# Minibinder variants against the Fido domain of a mosquito Fic protein

This site on the Fido domain of the protein adenylyltransferase Fic from Culex quinquefasciatus poses a problem of mixed chemistry. Nonpolar side chains on its helices and an adjoining loop lie among charged residues and exposed backbone. A binder has to cover the greasy surface while leaving each polar group either a partner or access to water.

Target sequence: ITLKDLLEIHRRVLGHVDPVEGGEFRRTQVYVGGHIPPGPGDLSILMSRFEGWLNAEQSFLMHPVRYAAMAHYKLVHIHPFSDGNGRTSRLLMNTLLMRAGYPPVIIQKQHRHKYYDYLQVANEGDIRPFVRFIAD

Starting minibinder, 94 residues: SRRRRWRRQLRRILRQVPDKRLMRRFLRGFMKGLMFNDDDDDDEEAERNDELIHELWAAFSERERRLAMALLRLMINYFIDFFDIYEEAMRLLA

Folding the sequences together gives this model.
């Protein structure tokens, strides 16, 4: 999966709603709860590094659930788009899970607060609760 | 072409589906659950959708569950084509 693939998928995620911003990095600084994502000037290099990590041989050595959860987290942490970051990241995570032979994960409404909480804990440096949540 | 390849595989999977209406409802519910909007949330619809997915999965035979998984894998294996495959599947299951 390449950066170009991610941008194309994001374009489709935003499709009818915002065709201008679909498939393009944000140009503004944004704030996501208790997280301050990178500035727009850094997005190109950070996403290039993310693409490198995603396709690195050493990344494939980790447990597939951990790999998929980390991919989701890393993309959401960079927050490269003005909107659709969560949806794009969930699609990416499920793609990686199913390619590894695992069932897809749908975040049920009753568990969405935990999902957001565990992502915030990951932003603070501990991804383990999020990984356990996805494994369940 | 890549489009011809996934269209052929999609048709092969969907021909085997015994109840296309149930499979279509499952696929639509799955898409809604996957693509929920982080900013705009209808709690009642979301809970109803979660229940529908569980009910349909429970009602599926072993074969129907395998077909549902094969369909989801096809959509995901062709990551870029995910939405095109979804739209075609919904059309064919209609």
């Amino acid at each position: 999966i390449t950066l170009k693939d991610l941008l194309e998928i994001h374009r489709r995620v935003l499709g009818h709603v915002d065709p201008v911003e679909g498939g393009e990095f944000r140009r503004t600084q944004v704030y996501v709860g208790g997280h301050i994502p990178p500035g727009p000037g850094d997005l190109s290099i950070l996403m290039s590094r993310f693409e490198g990590w995603l396709n690195a041989e050493q990344s494939f050595l980790m447990h597939p659930v951990r790999y998929a959860a980390m991919a989701h987290y890393k993309l959401v942490h960079i927050h490269p788009f003005s909107d659709g970051n969560g949806r794009t990241s969930r699609l990416l995570m499920n793609t990686l899970l199913m390619r590894a032979g695992y069932p897809p994960v749908i975040i049920q409404k009753q568990h969405r607060h935990k999902y957001y909480d565990y992502l915030q804990v990951a932003n603070e440096g501990d991804i383990r609760p999020f990984v356990r949540f996805i494994a369940d | 072409s890549r489009r011809r390849r996934w269209r052929r595989q999609l048709r092969r999977i969907l021909r085997q589906v015994p109840d296309k209406r149930l499979m279509r409802r499952f696929l639509r519910g799955f898409m809604k659950g996957l693509m929920f909007n982080d900013d705009d949330d209808d709690d009642e619809e979301a809970e109803r959708n979660d229940e529908l997915i569980h009910e349909l999965w429970a009602a599926f035979s072993e074969r129907e569950r395998r077909l549902a998984m094969a369909l989801l894998r096809l959509m995901i294996n062709y990551f870029i084509d995910f939405f095109d495959i979804y739209e075609e599947a919904m059309r064919l299951l209609a």

All structures and binding effects described here were predicted by computation, and none was measured.

## 1. I80K and F82I

In the starting binder, loop residue Ile80 lay against target Asp5, and Phe82 on helix 5 touched target Leu91. The mutant carrying I80K and F82I ranked about level with the start, which remained the running best.

Lys80 formed a salt bridge with target Asp5, and Ile82 still reached target Leu91, although binder Met35 and Phe79 lost that leucine. The new charge pair may have been worth little in water, or been offset by the lost contacts.

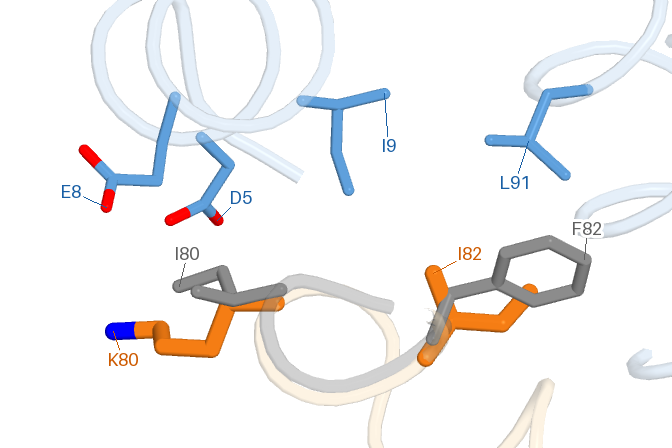
I80K and F82I near target Asp5, Glu8, Ile9 and Leu91, with old side chains gray, new ones orange and target residues blue. Here and below, any dashes link polar atoms that lie close in one sampled model; the text counts only contacts that most of the models share.

## 2. F36A and I76A

Binder loop residue Phe36 rested against target Arg90, Ile107, Arg112 and Tyr115, while Ile76 on helix 4 met target Thr95 and Met98. Cutting both to alanine left the ranking essentially unchanged, and the mutant was set aside.

Ala36 kept only its backbone hydrogen bond to target Arg90, but the backbones of binder Asn37 and Asp38 now bonded to target Arg112. Ala76 retained the isoleucine's partners and added a bond from its backbone to target Arg99. These gains may have compensated for the missing ring.

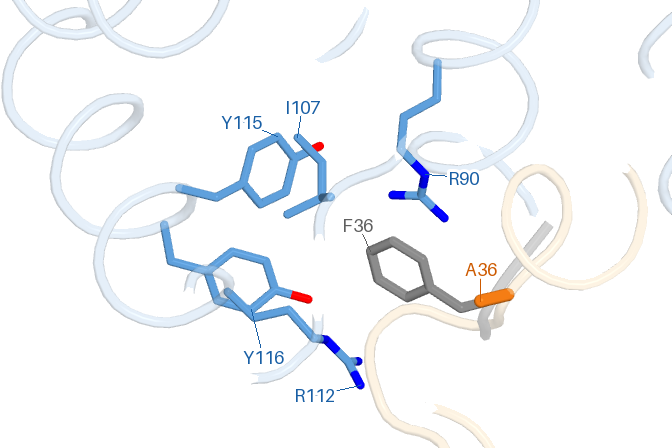
F36A beside target Arg90, Ile107, Arg112, Tyr115 and Tyr116.

## 3. I53Y

Ile53, on binder helix 3, had no lasting contact with the target. With tyrosine in its place, the design ranked better and became the running best.

Tyr53 reached target Ile106, and binder Leu34 picked up target Asn94. The longer aromatic side chain probably helped by covering more of the nonpolar target loop. The gain came even though binder Asp41 lost its salt bridge to target Lys109.

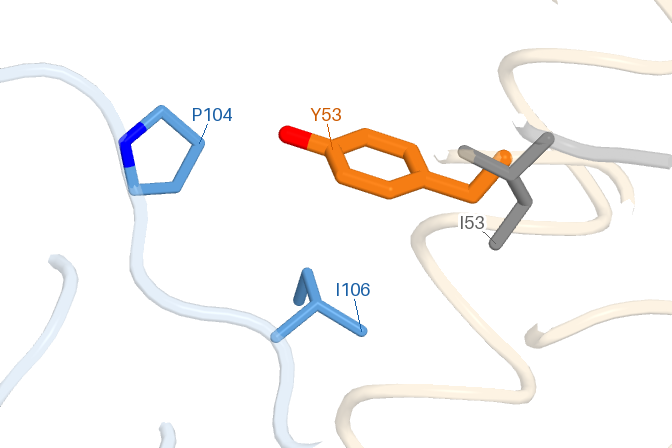
I53Y with target Pro104 and Ile106.

## 4. D41P and I76A

Binder loop residue Asp41 now only grazed target Lys109. Binder Ile76 touched target Thr95 and Met98, with its backbone bonded to target Arg99. The calculation strongly favored D41P with I76A, and both joined I53Y in the running best.

Neither position changed its contacts, so these do not explain the large gain. Along binder helix 4, however, Met69 reached target Pro103, Leu72 reached target Pro104, and Arg73 bonded to the backbone of target Arg99. Alanine may have let the helix settle while proline restrained the loop, but neither mutation was tested alone.

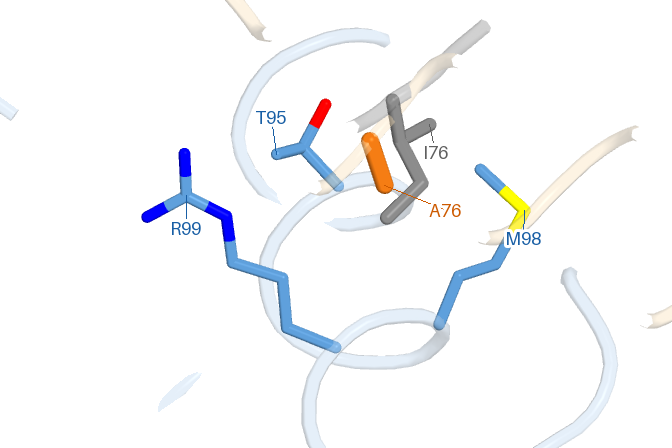
I76A next to target Thr95, Met98 and Arg99.

## 5. D50A

Asp50 on binder helix 3 touched target Gln108, hydrogen-bonded to the backbone of target Lys109 and formed a salt bridge with target Arg112. The D50A mutant ranked slightly better and was carried forward.

Ala50 kept the Gln108 contact, binder Glu47 took over the bond to the Lys109 backbone, and binder Tyr53 extended onto target Pro104. The aspartate's interactions may not quite have repaid the cost of stripping water from its charge, especially with another acid available nearby.

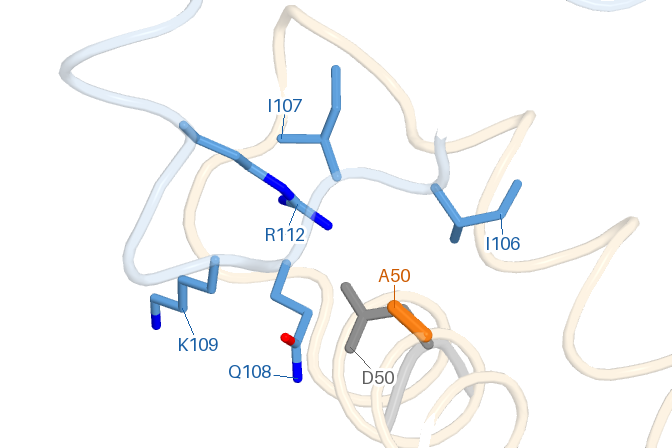
D50A alongside target Gln108, Lys109 and Arg112.

## 6. E47G and N77E

Glu47 on binder helix 3 lay along target Lys109 and bonded to its backbone, while Asn77 on helix 4 just brushed target Arg99. Together, E47G and N77E made no appreciable difference, and the running best stood.

Gly47 had only faint contact with target Lys109 and Arg112, and Glu77 bonded to Arg99 through its own backbone. Binder Glu44 formed a salt bridge with Lys109, which suggests that neighboring acids could substitute for one another here.

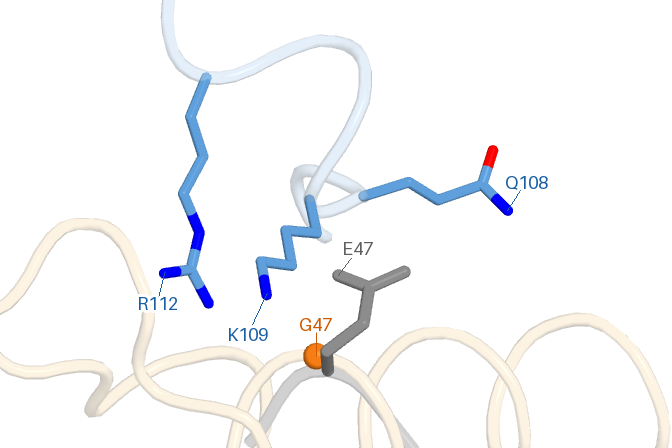
E47G near target Gln108, Lys109 and Arg112.

## 7. E47T and L72F

This mutant changed binder Glu47, the partner of target Lys109, to threonine, and helix 4 residue Leu72, which touched target Met98 and Pro104, to phenylalanine. It was neither favored nor disfavored, and was not kept.

Thr47 still touched Lys109 but lacked the hydrogen bond. Phe72 met the same target residues as leucine had, so its extra bulk probably found little more to cover.

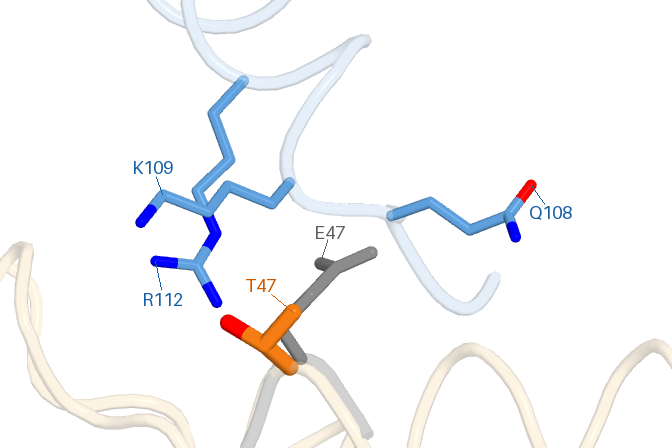
E47T with target Gln108, Lys109 and Arg112.

## 8. F36W

In the running best, Phe36 sat against target Arg90, Arg112 and Tyr115, with its backbone bonded to Arg90. Tryptophan at this position ranked about the same, so phenylalanine stayed.

Trp36 preserved those interactions, reached target Ile107 and hydrogen-bonded to target Tyr116. The added contacts brought no evident benefit. Taken with the alanine in mutant 2, this suggests that ring size mattered little here, while the backbone bond persisted throughout.

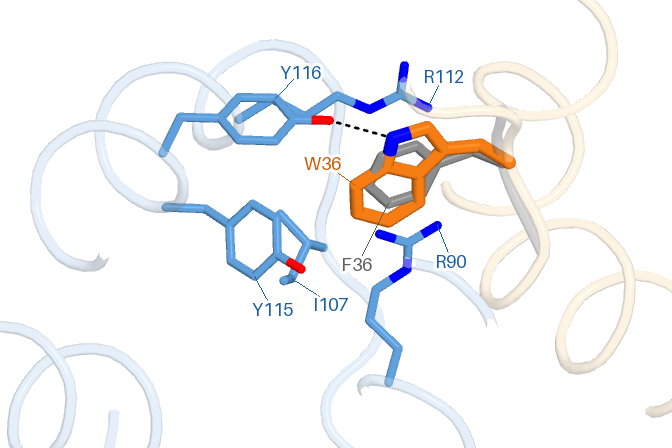
F36W among target Arg90, Ile107, Arg112, Tyr115 and Tyr116.

## 9. D38W and P41D

In the binder loop, Asp38 made a salt bridge with target Arg90 and a hydrogen bond to target Tyr116, while Pro41 skimmed target Lys109. Combining D38W with P41D was disfavored by the calculation, and neither was retained.

Trp38 spread across target Val76, Gly86, Tyr115, Tyr116 and Leu119 and bonded to Tyr115, but the salt bridge was gone. Asp41 scarcely reached target Arg112. Losing the charge pair, loosening the loop, or both could have outweighed the added nonpolar contact.

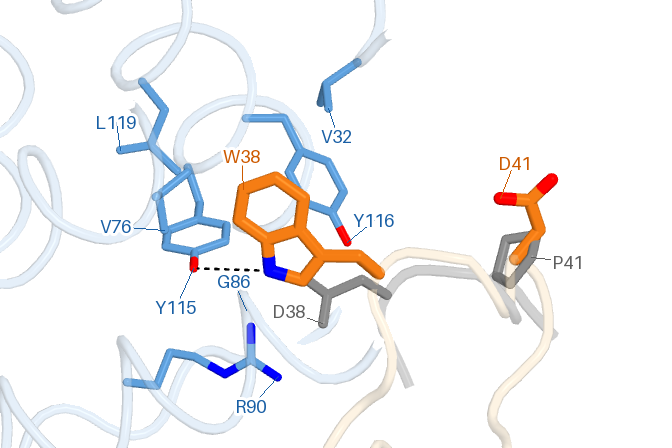
D38W and P41D with target Val76, Gly86, Arg90, Tyr115, Tyr116 and Leu119.

## 10. R73Y

Arg73 on binder helix 4 donated a hydrogen bond to the backbone of target Arg99. R73Y roughly tied with the running best and did not replace it.

Tyr73 lay against target Met98 and Gly101 and bonded to the Gly101 backbone, while binder Phe30 lost Met98. One set of interactions appears to have been traded for another of similar value.

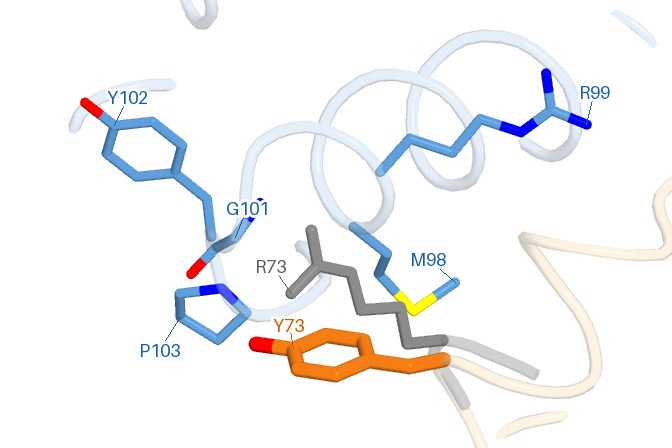
R73Y beside target Met98, Arg99 and Gly101.

## 11. G33W

Gly33 on binder helix 2 made only glancing contact with target Ile106. Introducing tryptophan made the design rank worse, so glycine was kept.

Trp33 contacted target Arg90, Ile106 and Ile107 and bonded to the Ile107 backbone. Next to it, binder Leu34 lost target Ile106, and binder Met35 lost target Arg87 and Leu91. Glycine probably allowed a close approach that the large side chain obstructed.

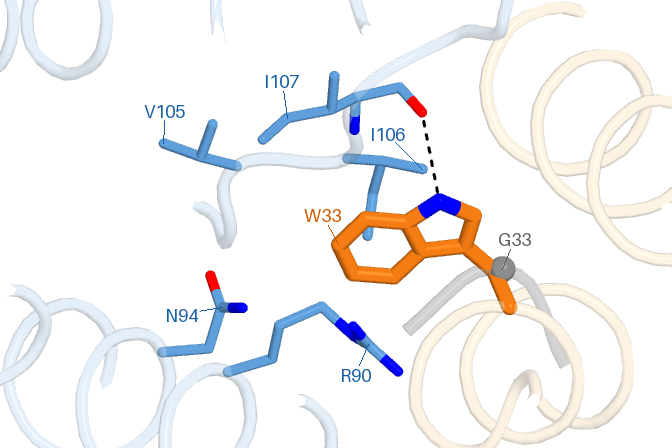
G33W near target Arg90, Asn94, Ile106 and Ile107.

## 12. G33I and E47L

Here binder Gly33, at the edge of target Ile106, became isoleucine, and binder Glu47, bonded to the backbone of target Lys109, became leucine. The pair ranked far worse than the running best and was dropped.

Ile33 touched Ile106, which binder Leu34 again lost, and binder Asp38 lost its bond to target Tyr116. Leu47 lay against Lys109 without a hydrogen bond. Crowding at position 33 would fit the previous mutant, though the leucine may have contributed to the large decline.

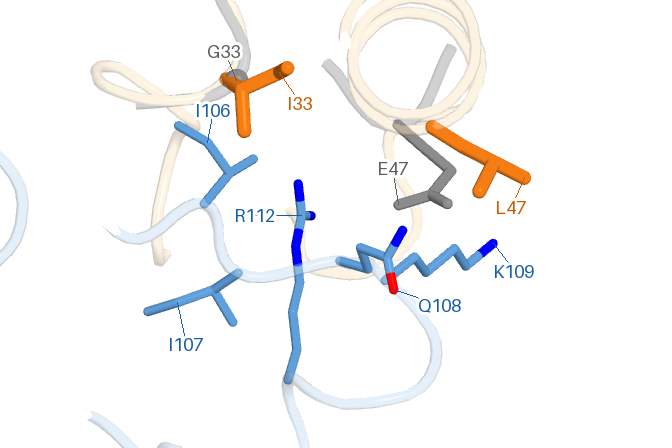
G33I and E47L with target Ile106, Gln108, Lys109 and Arg112.

## 13. N37D and E47D

Binder loop residue Asn37 had no regular target partner, whereas binder Glu47 held the backbone of target Lys109. The ranking hardly moved when both became aspartate, and the running best was unchanged.

Asp37 found no partner either. Asp47 exchanged the backbone bond for salt bridges with target Lys109 and Arg112, apparently an even trade on this charged surface.

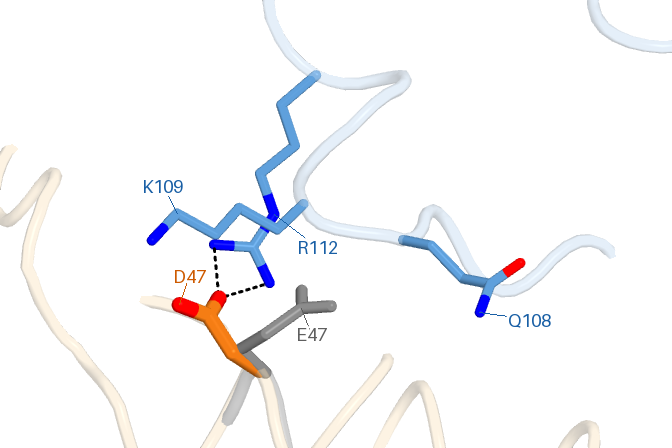
E47D next to target Gln108, Lys109 and Arg112.

## 14. Y53F and L72H

Binder Tyr53 covered target Pro104 and Ile106, and binder Leu72 touched target Met98 and Pro104. The calculation disfavored Y53F with L72H, and the mutant was not adopted.

Both new side chains kept the same partners, although binder Arg73 and Glu47 lost their bonds to the target backbone. Polar histidine may have suited this greasy patch poorly, or the tyrosine hydroxyl may have mattered indirectly. The contacts did not distinguish the two.

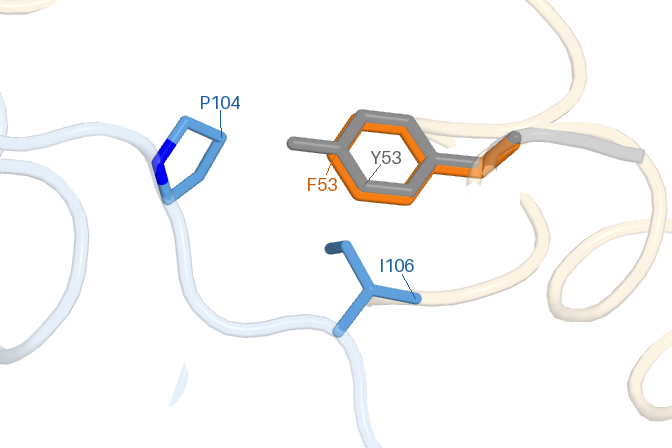
Y53F beside target Pro104 and Ile106.

## The overall best design

Mutant 5, carrying D41P, D50A, I53Y and I76A, was the overall best. It ranked far better than the start, and its interface was predicted with confidence.

Final sequence: SRRRRWRRQLRRILRQVPDKRLMRRFLRGFMKGLMFNDDDPDDEEAERNAELYHELWAAFSERERRLAMALLRLMANYFIDFFDIYEEAMRLLA

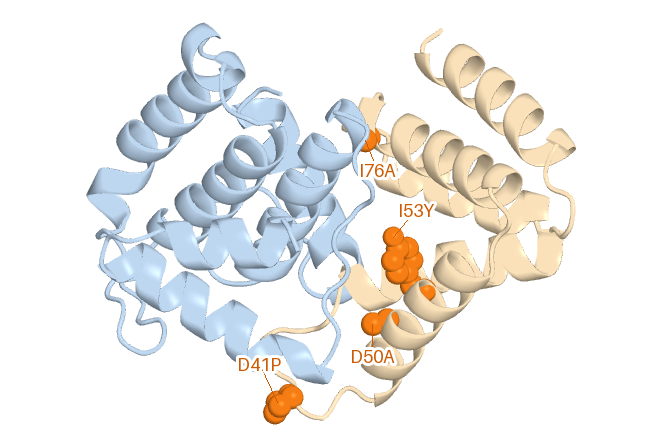
The whole final complex, with the target pale blue, the binder pale orange and side chains that differ from the start as orange spheres.

## What this target wants from a binder

The predictions favored nonpolar cover over target Met98, Pro104 and Ile106, supplied by binder Phe30, Leu34, Leu72 and Tyr53. That tyrosine gave the clearest gain from a single mutation. Alanine was slightly preferred to aspartate at binder position 50, and Pro41 and Ala76 were strongly favored as a pair.

In the modelled complex, target Arg90 was held by the backbones of binder Leu34 and Phe36 and by the acid of binder Asp38. Binder Phe79, Phe82 and Phe83 covered the target helices around Ile9, Leu91 and Thr95, and binder Asp84 paired with target Arg12, though this region was little varied.

The predictions argued for keeping glycine at binder position 33 and avoiding bulk there. Less certainly, since the evidence came from paired mutations, they favored keeping an acid at 38 and a nonpolar residue at 72. Larger rings at binder positions 36 and 72, and added salt bridges to target Asp5, Lys109 or Arg112, came with no predicted gain in binding.